How does a protein grip a mostly helical surface where acidic, basic and greasy side chains lie close together? It has to cover the nonpolar parts without leaving the charges short of partners. That is the problem this DUF4037 domain-containing protein, from an unclassified Ktedonobacter, sets for a nanobody.

Target sequence: MIHQWQQQAHLYPDALSVAVINRHALIDHFWRWEMLLHRQQNLMLLYHTFSQVQMKVLHVLLGINHVYFFGFKWLDVVEHRLSIAPAGLSDRLRQVYQTEPVAGAQQLAALVEETYDLVEQHVPGVDVDRLRRIFRYRRPSWEQSPPV

Starting nanobody: DVQLVESGGGLVQPGGSLRLSCAASGRTFRYYSMGWFRQAPGKAREFVVAIDTDDNTKDAVSLEGRFTISRDNAKNTVYLQINSLRPEDTAVYYCASAVLWFKGYLYQPDTWLYWGQGTLVTVSS

Here is the predicted structure of the unmutated complex.
Amino acid sequence: MIHQWQQQAHLYPDALSVAVINRHALIDHFWRWEMLLHRQQNLMLLYHTFSQVQMKVLHVLLGINHVYFFGFKWLDVVEHRLSIAPAGLSDRLRQVYQTEPVAGAQQLAALVEETYDLVEQHVPGVDVDRLRRIFRYRRPSWEQSPPV
Amino acid sequence: DVQLVESGGGLVQPGGSLRLSCAASGRTFRYYSMGWFRQAPGKAREFVVAIDTDDNTKDAVSLEGRFTISRDNAKNTVYLQINSLRPEDTAVYYCASAVLWFKGYLYQPDTWLYWGQGTLVTVSS
């Protein structure tokens, strides 16, 4: 009984990987970073948006690597267990918040695209093309191109 | 991650033409905007031209359209065609990449993510 529970606690089946990725990989509001920065000058909400996207990236990477999320206090330990990850992940995630916001947004967007590459390479059954379209979709916005 | 390698630099005469290439590695080349910068001796690195993922281009106005960027996604390669070469075009030319196309920041090198090693173009009579 207890031995079977311990074995089940170590298991991370492929179906769970697909489910975790499908749950977390959708990023549909990142394009608002430009408005939050330049028009609203709302840095708190800007960095909250960055943090939300960063957490989605981390959950997807956990799914790719078959690693359970144990909460924020274990994050540095978890990152050492991500053998399938964008190069320089930890430093690049830190750089998002340590550089000018435009450069931070570039870095975070690159991490998203590289994470989608890894999903495409390692996790069949996820519609990565749809995820990329949604991530790159700019909603038609009267605020970006107001009528003349 | 993306690795960028420039080639095609060399010595050319004023009024000549030169085509630079930038080979990109990595699976996501088609999802990156690409650009060219240059750095003359003793000067800051300056923006030359960029192309986004939809083939929209932006060039530095001071270069008077003599610099044309193009991309070939099948070959993961970006090209810079330089026409009517002048001695002041002498510089190291750098290929760069970015994910986001933000027109107001194209001129700022620190908003570009990945850089090649550069290729030297020398224009002398």

Every structure and binding effect here is computed by a structure prediction model, not measured. Numbering is sequential along each chain, with no antibody scheme. Each step changes the parent, the best design so far.

## Step 1: position 113

Does Leu113→Phe, in the binder's CDR3 loop, reduce predicted affinity?

Result: Yes, sharply. Leucine rests against target Gln106 and Gln107, while the variant cannot be placed reliably. A rigid ring may not fit where the branched chain does.

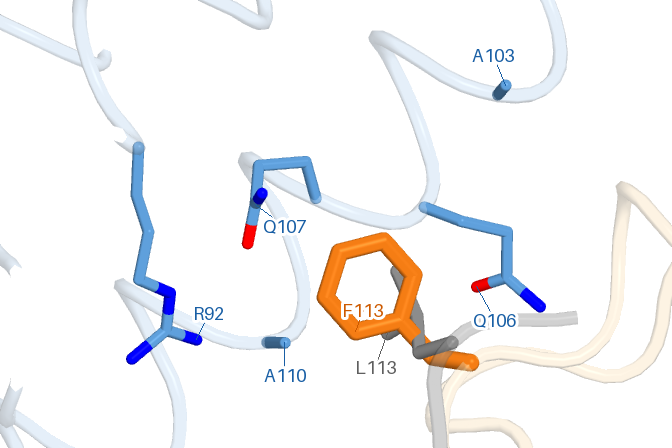
Leu113→Phe near target Gln106 and Gln107, with the old side chain gray, the new one orange and target residues blue. Here and below, any dashes link polar atoms that lie close in one sampled model; the text counts only contacts that most of the models share.

## Step 2: position 28

Is the CDR1 variant Thr28→His predicted to bind more strongly?

Result: No, it appears comparable. Histidine keeps threonine's contact with target Asp117 and adds a hydrogen bond to it. Such a bond may only replace one made with water. The parent stays.

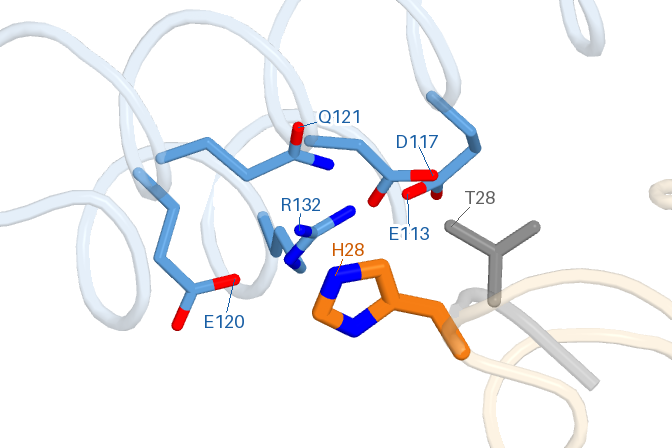
Thr28→His near target Asp117.

## Step 3: positions 32 and 100

True or false: Tyr32→Lys in CDR1, together with Leu100→Pro in CDR3, changes binding very little.

Result: False; predicted binding deteriorates greatly. Tyr32 only grazes the target, but Leu100 nestles among target Phe30, Trp33, Ala105 and Ala109, its backbone hydrogen-bonded to Gln106. No dependable pose remains. Proline lacks both leucine's reach and a backbone NH, though either change could be responsible.

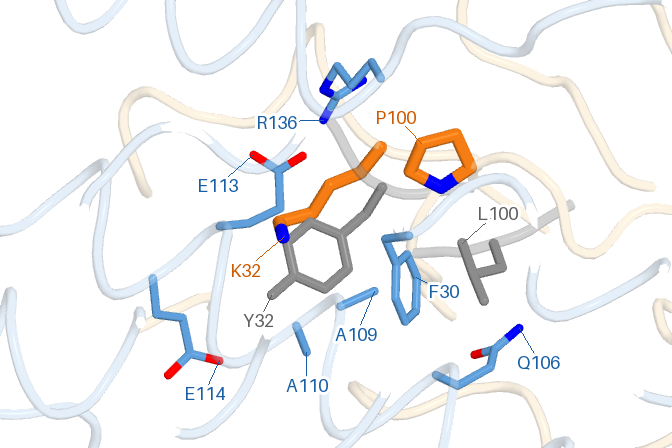
Tyr32→Lys and Leu100→Pro near target Phe30, Gln106, Ala110 and Glu114.

## Step 4: position 114

If the parent acquires Tyr114→Pro in CDR3, which way does predicted binding move?

Result: Far downward, most likely. Tyrosine hydrogen-bonds to target Arg92 and Glu114; the variant's placement is uncertain. Proline's side chain cannot make those bonds and may distort the loop.

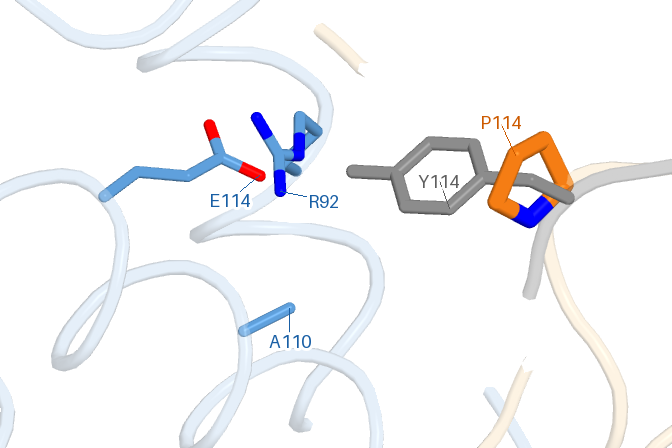
Tyr114→Pro, overlaid on the parent's pose, near target Arg92 and Glu114.

## Step 5: position 102

What is the expected outcome of Phe102→Asn in CDR3?

Result: Probably much diminished binding. The ring lies against target Glu34, and with asparagine the model settles on no clear pose. Even a charged residue has a nonpolar stem, which a small amide may cover poorly.

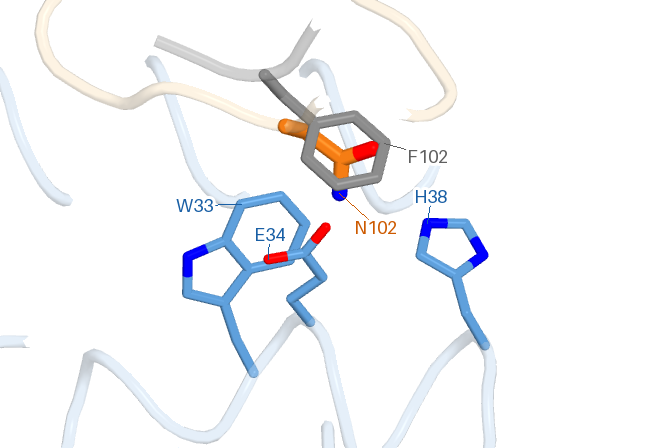
Phe102→Asn near target Trp33, Glu34 and His38.

## Step 6: position 114

Does Tyr114→Leu lower the binder's predicted affinity?

Result: Yes, it does, and the pose becomes unreliable. Leucine is gentler on a backbone than proline, but neither offers a hydroxyl to target Arg92 and Glu114, suggesting that tyrosine's polar tip or ring matters.

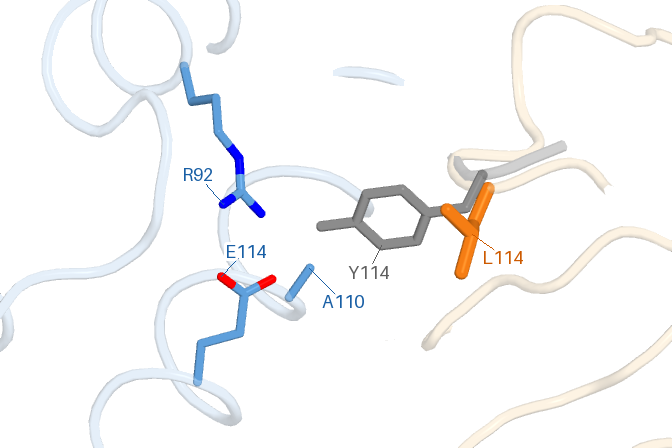
Tyr114→Leu near target Arg92 and Glu114.

## Step 7: position 28

Is the Thr28→Ala variant predicted to bind more strongly?

Result: No, it appears to bind more weakly, without a trustworthy pose. Threonine and histidine both reach target Asp117; alanine may be too short and nonpolar to substitute.

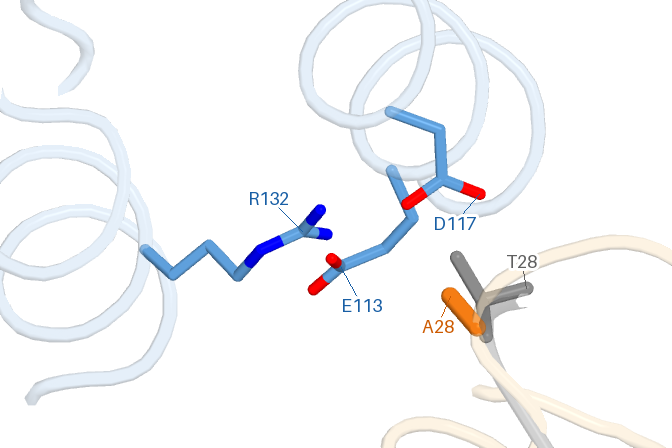
Thr28→Ala, overlaid on the parent's pose, near target Asp117.

## Step 8: position 100

True or false: Leu100→Trp makes little difference to binding.

Result: False; predicted binding deteriorates, and the docking is uncertain. Tryptophan is hydrophobic too, but the space leucine fills among target Phe30, Trp33 and Ala109 may not suit so broad a side chain.

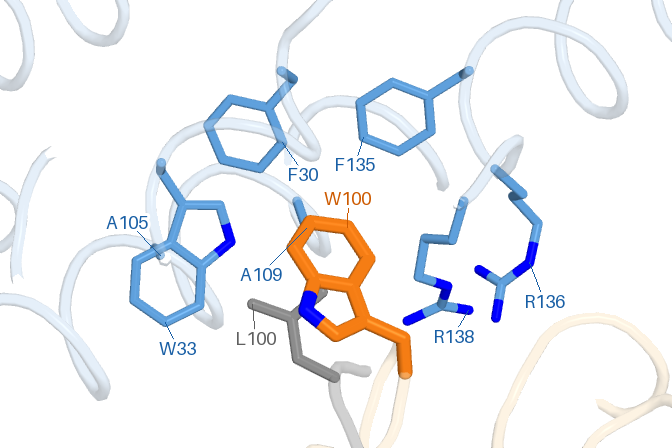
Leu100→Trp near target Phe30, Trp33 and Ala109.

## Step 9: position 27

Suppose the parent takes Arg27→His in CDR1. Which way does predicted binding go?

Result: Probably nowhere. Arginine touches target Gln121, while histidine finds no lasting partner. Binder Thr28 also leaves target Asp117, and binder Val99 meets target Glu113. Arginine's contact seems dispensable, but with no gain the parent stays.

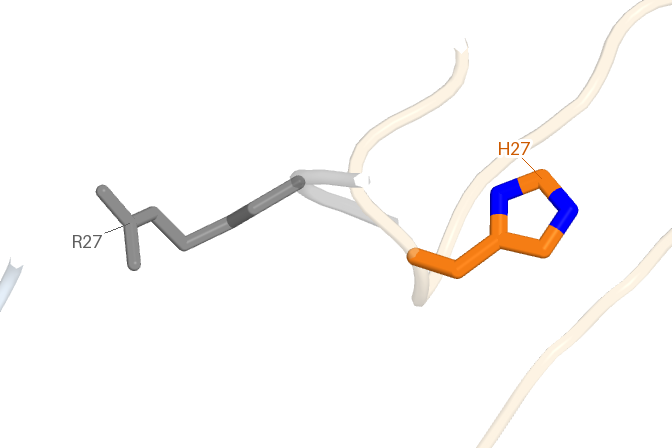
Arg27→His, with the parent overlaid on the new pose and no target residue close enough to draw.

## Step 10: position 28

What should we expect from Thr28→Tyr?

Result: Probably much weaker binding, with no credible pose to replace threonine's fit against target Asp117. Since histidine is tolerated and alanine is not, the position seems to suit a polar side chain of moderate size.

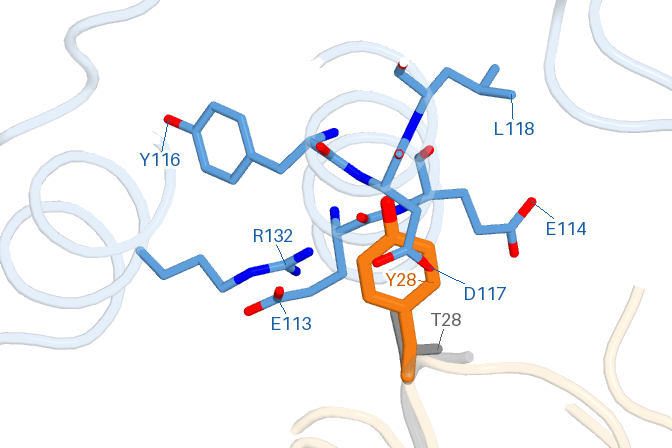
Thr28→Tyr, overlaid on the parent's pose, near target Glu114, Asp117 and Leu118.

## Step 11: position 32

Does Tyr32→Glu reduce predicted affinity?

Result: Yes, severely, leaving the pose unresolved. Tyrosine merely brushes target Ala110 and Glu114, so lost contacts explain little. Repulsion from Glu114 is possible, but the ring may instead support the binder's own loops, which would also fit the lysine variant in step 3.

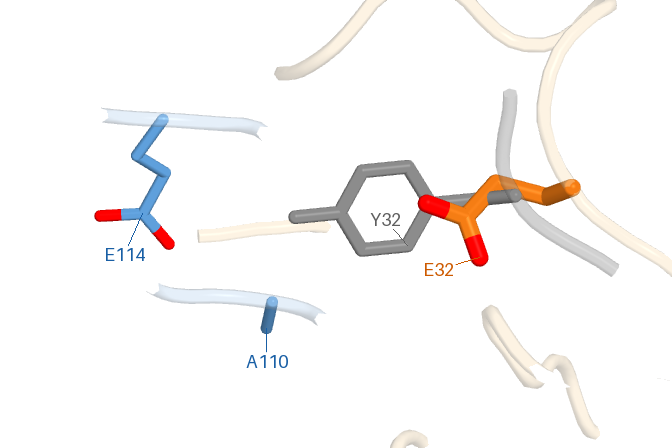
Tyr32→Glu near target Ala110 and Glu114.

## Step 12: position 111

Is the CDR3 variant Thr111→Asp predicted to bind more tightly?

Result: No, it appears far weaker. Threonine sits against target Val102, with a backbone hydrogen bond to Gln106, whereas the variant has no secure pose. Pressing a carboxylate against valine probably costs it water without supplying a partner.

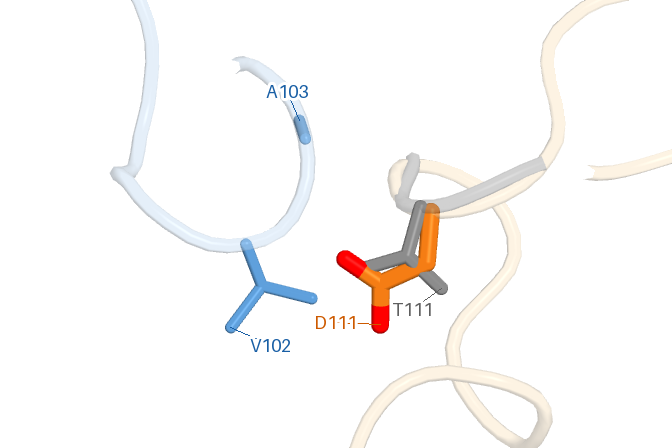
Thr111→Asp, overlaid on the parent's pose, near target Val102 and Ala103.

## Step 13: positions 102 and 110

True or false: Phe102→Leu with Asp110→Ser, both in CDR3, leaves binding much as it is.

Result: False; predicted binding improves, and this becomes the parent. Leucine preserves the nonpolar contact with target Glu34. Aspartate hardly reaches target Ala103, but serine touches and hydrogen-bonds to target Glu100, which an acid would tend to repel. Binder Tyr105 gains contact with target Leu37, while binder Tyr31 stops leaning on target Arg136. We cannot divide the credit between the changes.

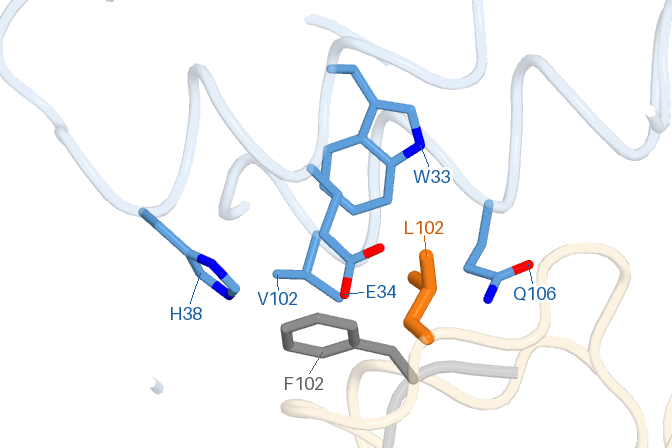
Phe102→Leu near target Trp33, Glu34 and His38.

## Step 14: position 31

If the parent acquires Tyr31→Arg in CDR1, where does predicted binding head?

Result: Upward, most likely, so the change is kept. Tyrosine lies against target Arg132. Arginine does too, while forming salt bridges to target Asp117 and Glu120 and a backbone hydrogen bond to Arg136. The acids apparently outweigh the like charge of Arg132. Binder Val99 and Gly104 gain backbone hydrogen bonds to target Arg136 and Glu34 respectively, though binder Thr28 and Ser110 lose some packing.

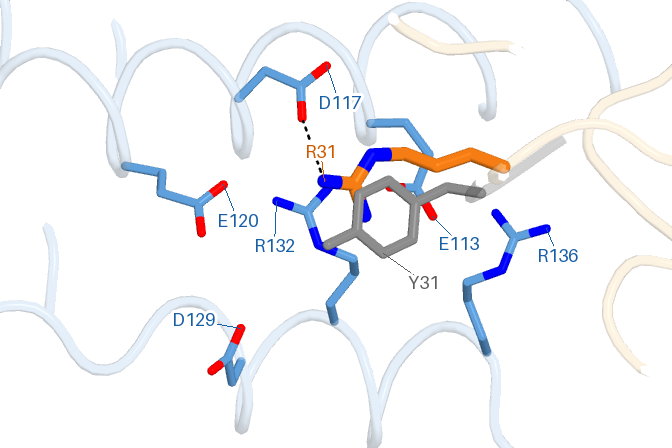
Tyr31→Arg among target Asp117, Glu120, Arg132 and Arg136.

## Step 15: position 105

What is the expected outcome of Tyr105→Phe in CDR3?

Result: Probably improved binding, and it carries forward. The ring still lies against target Leu37, His38 and Val102, but tyrosine's hydrogen bonding to the target backbone is gone. Perhaps the hydroxyl never repays the cost of shedding its water. Binder Arg31 also swaps target Glu120 for Glu113, so the cause may not be local.

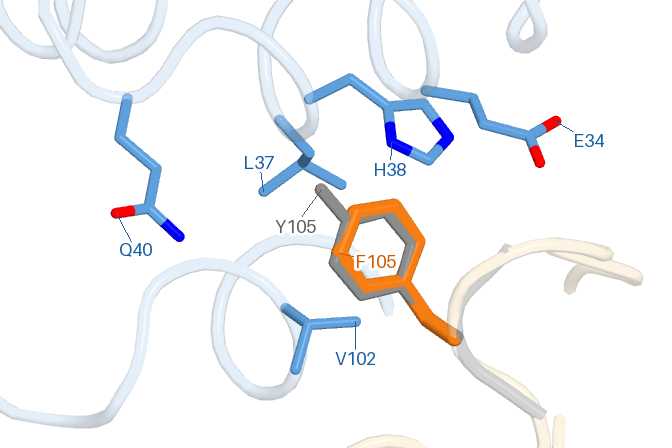
Tyr105→Phe near target Leu37, His38 and Val102.

## Step 16: positions 31 and 52

Does Arg31→His, with Asp52→Ser in CDR2, reduce predicted affinity?

Result: Yes, it does. Histidine touches target Arg132 and hydrogen-bonds to Arg136, but the salt bridges to Glu113 and Asp117 vanish. Serine gives up aspartate's salt bridge to target Arg138, and binder Trp101 leaves that residue too. Lost charge pairing is the likely cause, though either position could be to blame.

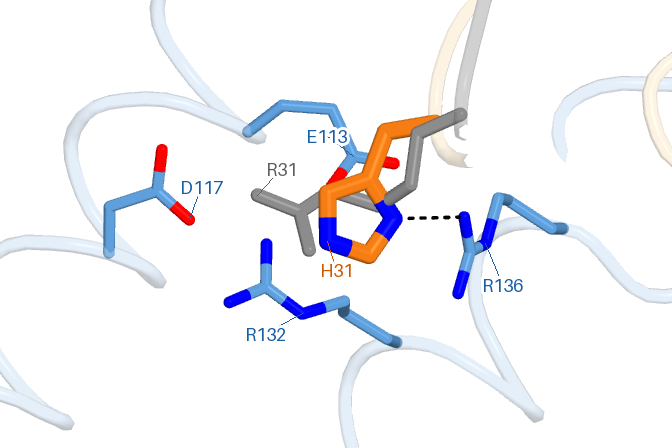
Arg31→His near target Glu113, Asp117, Arg132 and Arg136.

## Step 17: position 101

Is the CDR3 variant Trp101→Val predicted to bind more strongly?

Result: No, it appears weaker. Tryptophan rests on target Arg138, while valine manages only a backbone hydrogen bond to it. Binder Asp52 also loses its salt bridge there, and new contacts from binder Arg31 and Lys103 do not compensate. The ring may hold the arginine in place for the aspartate.

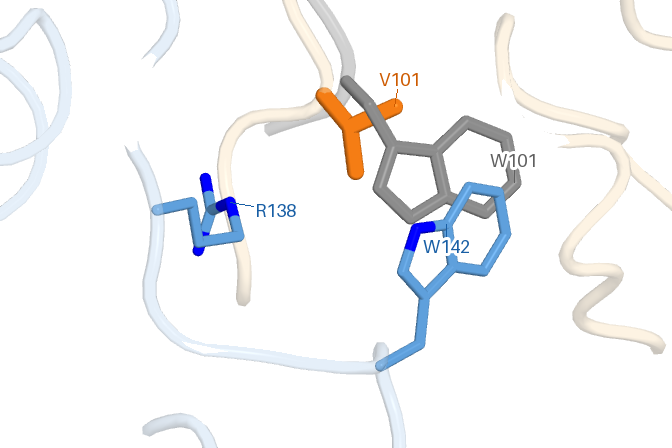
Trp101→Val near target Arg138 and Trp142.

## Step 18: positions 100 and 104

True or false: Leu100→Tyr with Gly104→Tyr, both in CDR3, hardly alters binding.

Result: False; predicted binding deteriorates. Binder Tyr100 keeps target Phe30, Ala109 and Phe135 but trades Trp33 for Trp31 and Arg138. Binder Tyr104 retains glycine's backbone bond to target Glu34 and adds packing there and on His38. Yet the salt bridge between binder Asp52 and target Arg138 breaks, and binder Arg31 shifts from target Glu113 to Glu120. Either ring might be displacing a useful contact.

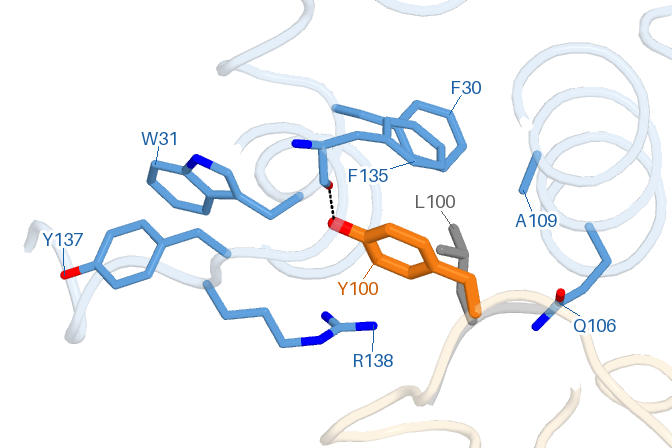
Leu100→Tyr near target Phe30, Trp31, Phe135 and Arg138.

## What this target asks for

The best design comes from step 15 and carries Tyr31→Arg, Phe102→Leu, Tyr105→Phe and Asp110→Ser. It is predicted to bind far better than the start, with a confidently modelled interface.

Final nanobody: DVQLVESGGGLVQPGGSLRLSCAASGRTFRRYSMGWFRQAPGKAREFVVAIDTDDNTKDAVSLEGRFTISRDNAKNTVYLQINSLRPEDTAVYYCASAVLWLKGFLYQPSTWLYWGQGTLVTVSS

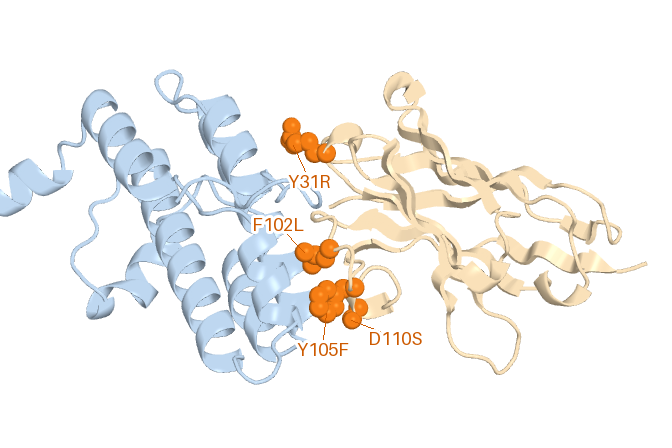
The final complex, target pale blue and binder pale orange, with side chains that differ from the start as orange spheres.

The predictions favor a nonpolar CDR3 core. Binder Leu100 fills the patch of target Phe30, Trp33, Ala109 and Phe135, binder Leu102 covers target Phe30 and Glu34, and binder Phe105 lies on target Leu37, His38 and Val102. Binder Val99 and Leu100 add backbone bonds to target Gln106, which binder Leu113 also touches.

Around that core they favor complementary polar groups: arginine at binder position 31 for target Glu113 and Asp117, aspartate at 52 beside tryptophan at 101 for target Arg138, and a small hydroxyl at 110 for target Glu100.

They disfavor bulky rings at binder positions 100 and 113, a small amide at 102, an acid at 111, and either alanine or tyrosine at 28. They also argue for keeping binder Tyr32 and Tyr114: neither is a main contact in the final model, yet every variant replacing them is predicted to bind more weakly.